# Tuning a minibinder against a pyridoxamine 5'-phosphate oxidase N-terminal domain-containing protein

The target, from a Cloacimonadota bacterium: MTRELKKEIWSYFKDTNIVYLATSANNKPAVRPVTLIFHQDRFFIATGNKDAKIKQIKINNNIEFCLSISDGKNGGYIRGFGQAIFNEDIPTKKEIMDVFEYIKHFWKEPDDPGYILLEIKLAEIEYMKIGKMFARREKI

The starting 67-residue minibinder: NMYKALKSMAKSAKSPRLRELLEEAAQRVQDFEEEEDDDDDDDDDEEEASIEDDVEMYLAMYAQEKQ

Structure prediction before any mutation:
Amino acid sequence: MTRELKKEIWSYFKDTNIVYLATSANNKPAVRPVTLIFHQDRFFIATGNKDAKIKQIKINNNIEFCLSISDGKNGGYIRGFGQAIFNEDIPTKKEIMDVFEYIKHFWKEPDDPGYILLEIKLAEIEYMKIGKMFARREKI
Amino acid sequence: NMYKALKSMAKSAKSPRLRELLEEAAQRVQDFEEEEDDDDDDDDDEEEASIEDDVEMYLAMYAQEKQ
């Protein structure tokens, strides 16, 4: 993927994004909306340790997300493919909690065992540019 | 605690509709927690998972409202 194309694609990610996250465990797919955090060119999801998606990711950490994009008139999308990695670094968990304060409604301390921080490591994306009829698939 | 988190988010939500949805989600969580679960089936686990999925969109909307 070219530097210019990556810059274009990455420009669609806000600090927090509503995306649909797909997981798969025991040959069963599951999908739900989540908040995808984009911070310093890294992607995260904050979630509870008892959440169903955590049980699934522990079995199979391969994931996909889909971000719907629009200019108000026409639509497109970005599909990200990669792995969900458990980020257990307390300084990182604290920084995410401090920057994205909505997390503090659920957990008060970064070392709370109920607070799980997933880092999404992308290997590939699929991009349907707004108003285009075809998607393109790019390795990261 | 999911109930307390949802109530707290509802209090700080700017959108009246989002506030209403968060209050409803909190009530659903409270109702689930107050139902007797002496039934040794895994019904509570199934309902808990469904509750989490049901509220994920509202949590995402709340996070967007704050950015």

The site includes a target helix carrying Y102, H105 and F106, strand residues such as T16, I18, R32 and T35, and a charged stretch from K50 to K53. The binder meets it mainly with helices 1 and 3. All structures and outcomes here are computed predictions about the interface, not measurements.

Each round mutates the baseline, meaning the best design so far, and is compared with it.

## Round 1: E56V and Q67L

Binder E56 forms a salt bridge with target K53, close to target P33 and D51. The terminal Q67 hydrogen-bonds to target D15 and T16.

The pair is predicted to be strongly deleterious and is dropped. The model cannot place the binder reliably. Both mutations remove polar groups that had partners, a plausible cause, though their effects cannot be separated.

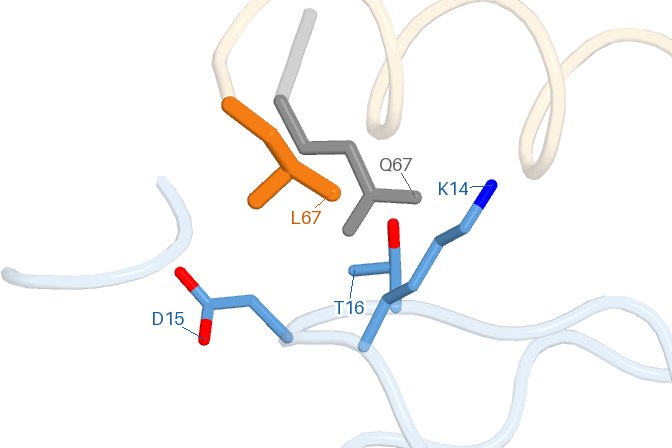
Q67L near target K14, D15 and T16, with the old side chain gray, the new one orange and target residues blue. Here and below, any dashes link polar atoms that lie close in one sampled model; the text follows the consensus of the predictions, so the two can differ.

## Round 2: A5G and D38K

Binder A5, in helix 1, rests against target H105 and F106. D38 sits in a loop with no lasting target contact.

The calculation favors this pair, and it becomes the baseline. G5 only grazes the two rings, but binder L6 now reaches target F106, while K38 stays clear of the interface. Glycine may let helix 1 settle differently, or lysine may temper a very acidic loop.

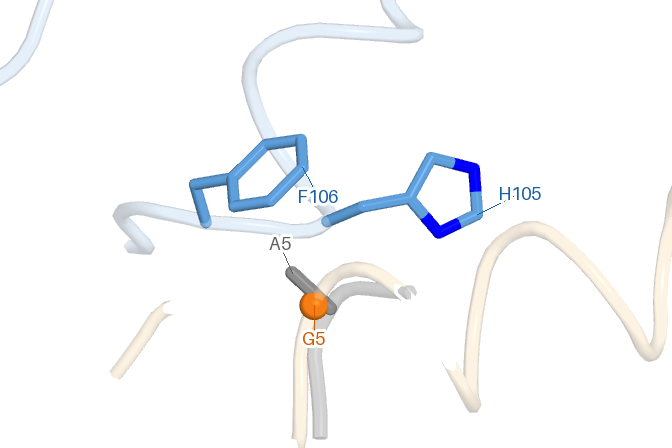
A5G beside target H105 and F106.

## Round 3: Q67K

Binder Q67 lies against target T16, hydrogen-bonding to the residue and its backbone.

Lysine here is predicted to be harmful, so glutamine stays. K67 makes a salt bridge with target D15 but gives up T16. An ion pair at a chain end, probably competing with water, seems a poor substitute for that hold.

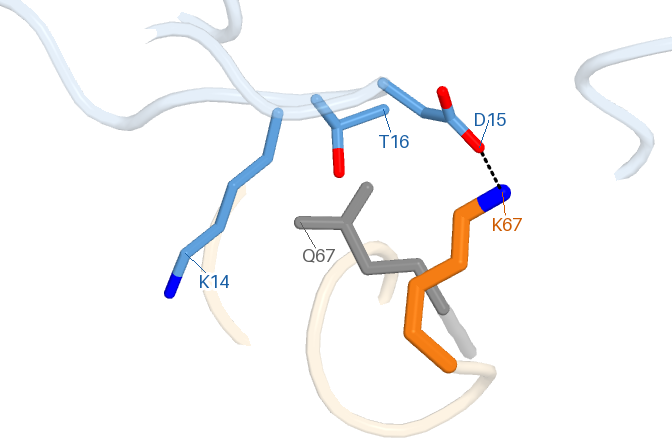
Q67K with target K14, D15 and T16.

## Round 4: G5L and Q64H

Binder G5 skims target H105 and F106. Q64, in helix 3, touches target I18 and hydrogen-bonds to the backbone of target T16.

By the model, this variant is far less likely to bind, and it is discarded. No dependable complex emerges. Leucine could crowd the rings, or histidine could miss the backbone bond.

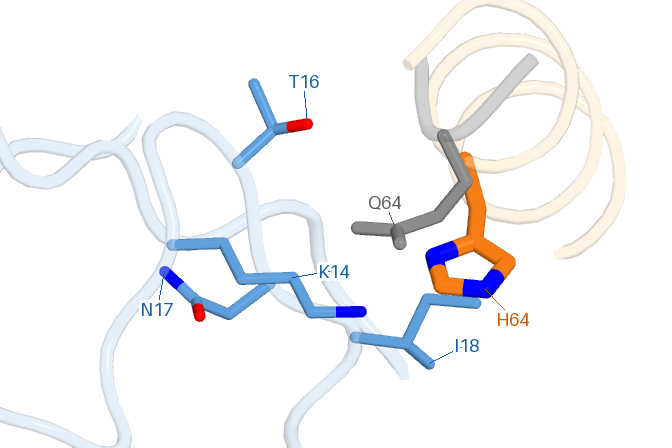
Q64H near target T16, N17 and I18.

## Round 5: M2Q and A63K

Binder M2 brushes target F106, and A63 nestles against target T16 and Y102.

The calculation heavily disfavors the combination, leaving the baseline unchanged. The binder's placement becomes uncertain. A long, charged lysine may not fit where a methyl group sat, but M2Q could also contribute.

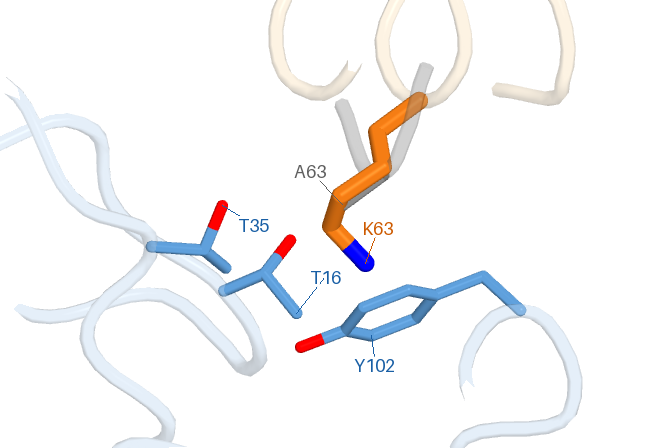
A63K among target T16, T35 and Y102.

## Round 6: A60E

Binder A60, in helix 3, sits against target I18.

The mutation is predicted to be deleterious and is not kept. E60 hydrogen-bonds to target T16 and touches target N17 and I18. Meanwhile, binder E56 trades its salt bridge with target K53 for hydrogen bonds to target T35, and binder Q64 leaves I18. The larger, charged side chain appears to shift the helix at its neighbors' expense.

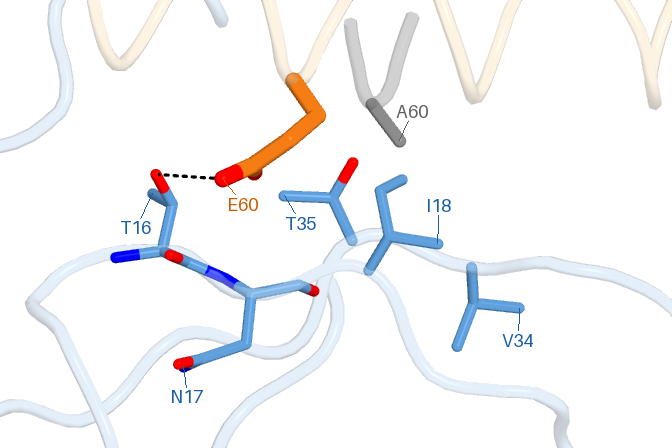
A60E with target T16, N17, I18, V34 and T35.

## Round 7: E52Q

Binder E52 hydrogen-bonds to the backbone of target A52 while pressing against target D51, another negative charge.

This design is more likely to bind, by the model, and takes over as the baseline. Q52 keeps those contacts and adds a hydrogen bond to the backbone of target K50; binder M57 also meets target Y20. The amide probably helps by preserving glutamate's shape, removing the repulsion and supplying a hydrogen-bond donor.

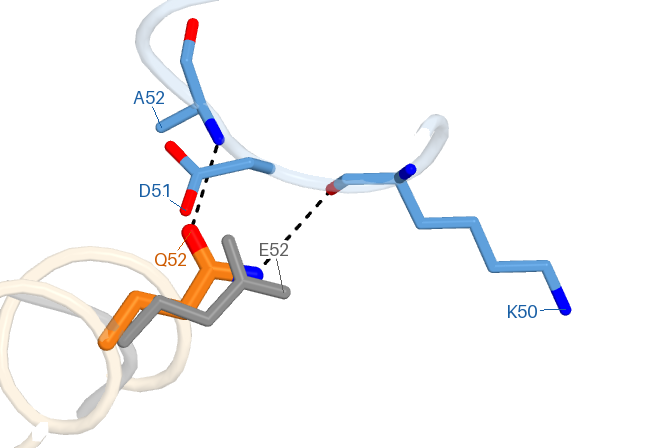
E52Q beside target K50, D51 and A52.

## Round 8: D53E and E56S

Binder D53 leans on target R32. E56 contacts target P33 and pairs with target K53, despite lying near target D51.

Together the mutations are predicted to be very harmful, and neither is retained. E53 gains a salt bridge with target R32 but also approaches D51, and S56 offers target K53 only a hydrogen bond. Binder Q52 loses its bond to target A52. The cost may come from renewed repulsion, the lost bridge at position 56, or both.

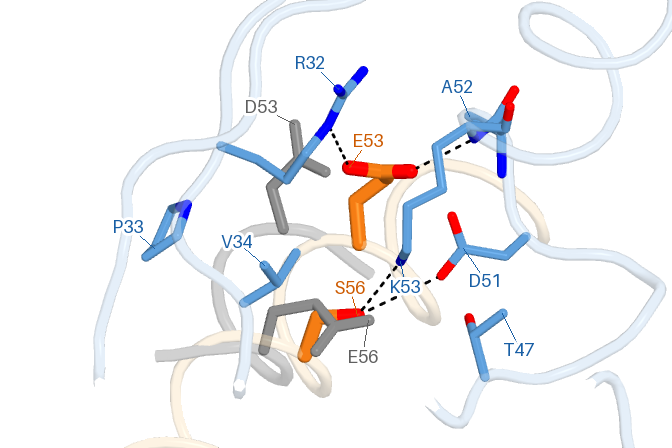
D53E and E56S near target R32, P33, D51, A52 and K53.

## Round 9: A60S

Binder A60 touches target I18, and its backbone hydrogen-bonds to target T35.

Serine is predicted to be neutral, so the baseline keeps alanine. S60 stays against I18 and hydrogen-bonds to target V34 and T35. It seems small enough to fit where glutamate was costly, though its new bonds may only repay the price of taking a hydroxyl out of water.

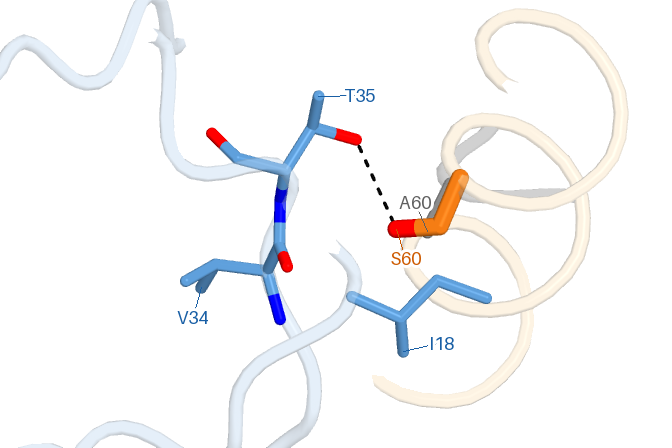
A60S with target I18, V34 and T35.

## Round 10: M2A and L6M

Binder M2 and L6, both in helix 1, lie against target F106.

The pair is disfavored by the calculation and set aside. M6 still reaches the ring, A2 scarcely does, and binder A60 loses its backbone bond to target T35. Thinner hydrophobic cover over F106 is a reasonable guess at the cause.

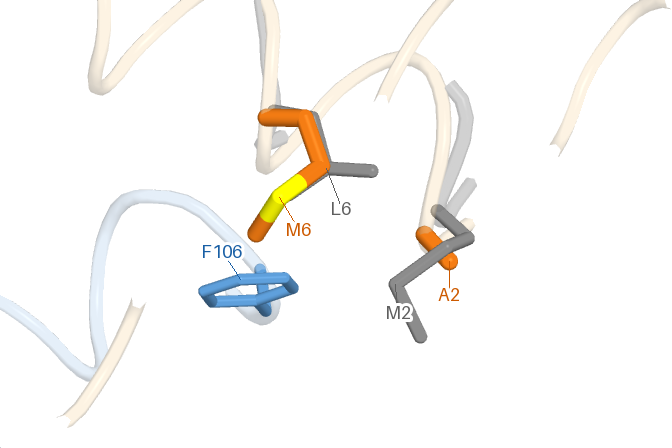
L6M and M2A around target F106.

## Round 11: L59Y

Binder L59 contacts target F106 from helix 3.

With tyrosine, the model finds binding less likely, so leucine remains. Y59 touches F106, but binder M2 and L6 both lose it. The bulky ring apparently displaces helix 1 from a shared patch.

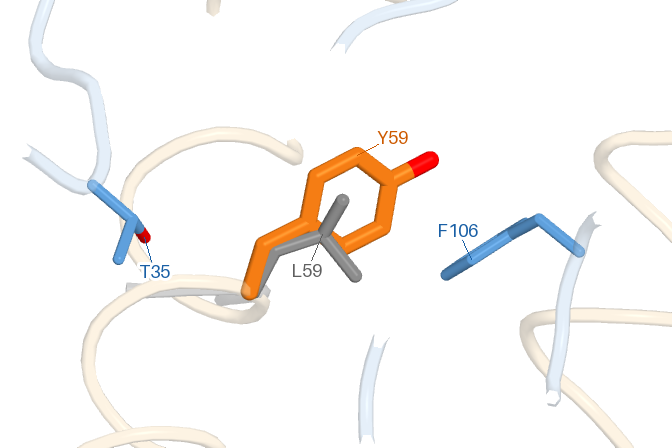
L59Y near target T35 and F106.

## Round 12: E46N and A49V

These helix 3 residues are peripheral: binder E46 just reaches target K28, and A49 grazes target A52.

The mutations are predicted to be harmful and are left behind. Neither new residue holds a target contact, and binder Q52 loses its bonds to the backbone of target K50 and A52. Asparagine and valine are both poorer helix formers than the residues they replace, so the effect may be indirect.

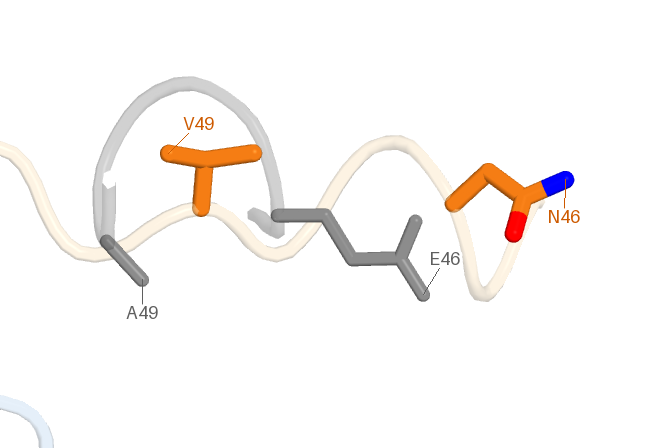
E46N and A49V, with the old binder laid onto the new pose and no target residue close enough to draw.

## Round 13: M9L and Q67Y

Binder M9 lies against target Y102, H105 and F106, while Q67 hydrogen-bonds to target T16.

The pair is predicted to be beneficial and becomes the new baseline. L9 keeps methionine's partners. Y67 contacts target T16, F100 and Y102 and hydrogen-bonds to the backbone of target E101 and Y102, although binder Y62 loses target H105. Tyrosine's reach from strand to helix could explain the gain, but leucine may share the credit.

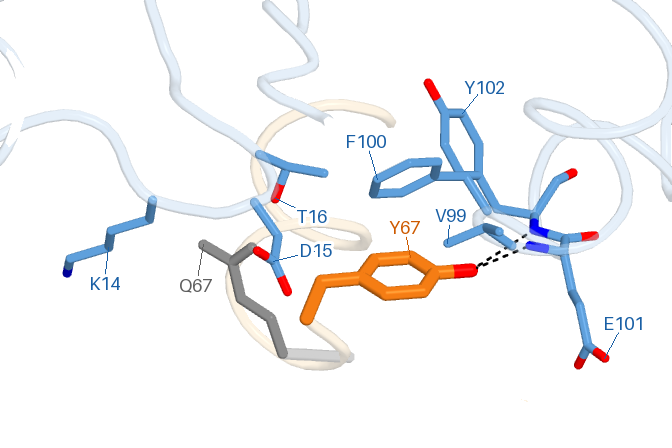
Q67Y with target T16, F100, E101 and Y102.

## Round 14: A49T and Y67Q

Binder A49 lightly touches target A52, and Y67 spans target T16 and F100 through Y102.

The calculation disfavors this variant, so both residues stay as they are. Neither T49 nor Q67 keeps a stable target contact, and binder Q52 and D53 slip from target A52 and R32, respectively. Losing the tyrosine may matter, as may another beta-branched residue at position 49.

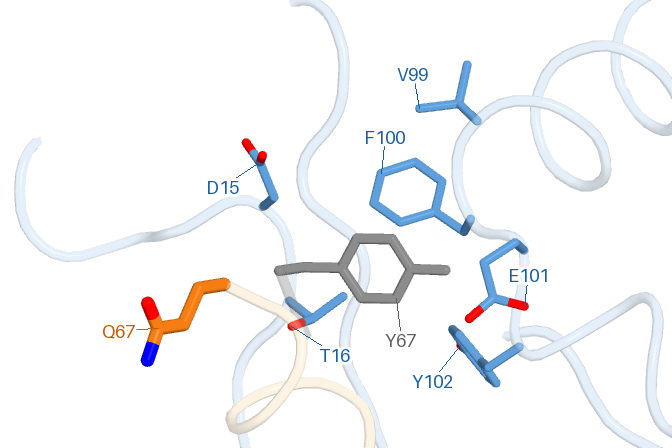
Y67Q near target T16, F100, E101 and Y102.

## Round 15: M61Q and Y67Q

Binder M61 makes only glancing contact with target I18. Y67 rests on target T16, F100 and Y102.

This pair is predicted to be deleterious and is not adopted. Q61 remains marginal, while Q67 recovers its hydrogen bonds to T16 but misses the target helix. Both reversions to glutamine fare worse with L9 present, which points toward tyrosine's value, although each carries a second mutation.

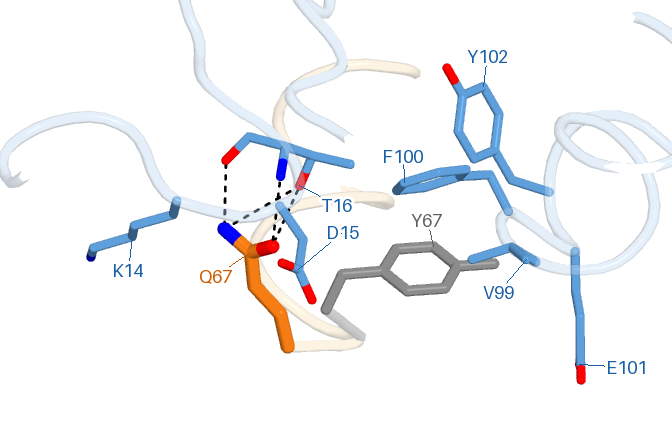
Y67Q with target K14, T16, F100 and Y102.

## Round 16: E48K and E56D

Binder E48 has no regular target partner. E56 forms its salt bridge with target K53, near target D51.

The result is less likely to bind, by the model, and the baseline stands. K48 lands near target K55, a possible repulsion. D56 preserves the bridge, but binder M57 loses target Y20 and A60 loses its close fit with target T35. Either the added positive charge or the shorter acid could be responsible.

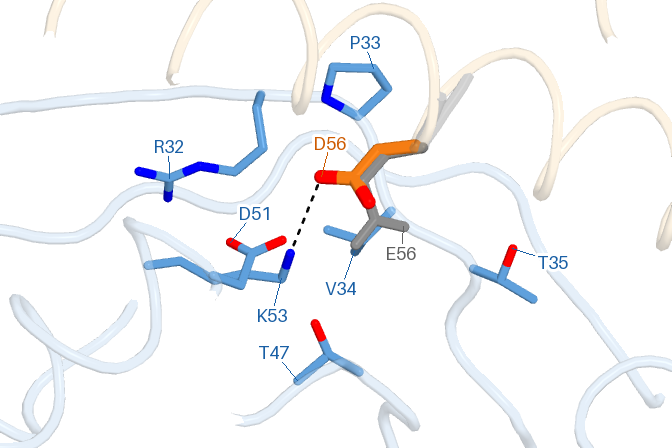
E56D near target P33, T35, D51 and K53.

## What this target wants

The best design is the one from round 13, carrying A5G, M9L, D38K, E52Q and Q67Y. The calculation strongly favors it over the start and models its interface with confidence.

Its sequence: NMYKGLKSLAKSAKSPRLRELLEEAAQRVQDFEEEEDKDDDDDDDEEEASIQDDVEMYLAMYAQEKY

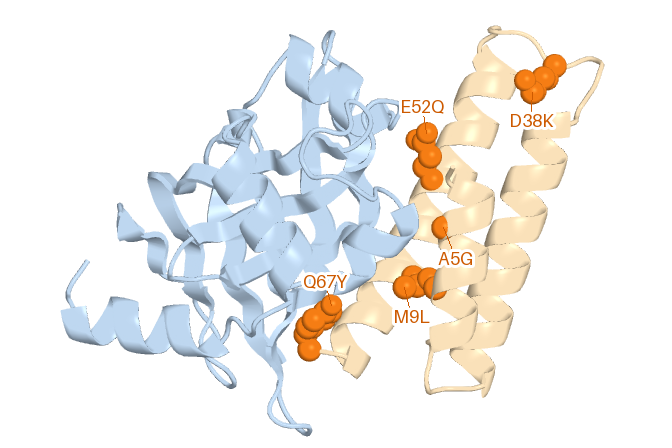
The final complex, with the target pale blue, the binder pale orange and side chains that differ from the start as orange spheres.

The predictions favor aliphatic side chains around target F106, supplied by binder M2, L6, L9 and L59, with binder S8 hydrogen-bonding to target H105. Tyrosine at binder position 59 is disfavored, and position 5 may need to stay small.

Along the target strands, they favor alanine or serine at binder position 60, but not glutamate. Binder M57 covers target Y20 and P33, while A63 and Q64 sit against target T16 and I18. At the binder's end, tyrosine 67 appears to suit the patch around target F100 and Y102, whereas lysine there is disfavored.

Near target D51, the predictions prefer a neutral amide at binder position 52. They also lean toward keeping binder E56 for target K53, and A49 just ahead of this region, though those positions only changed in pairs. Avoid adding salt bridges or bulk at the cost of contacts the binder already makes.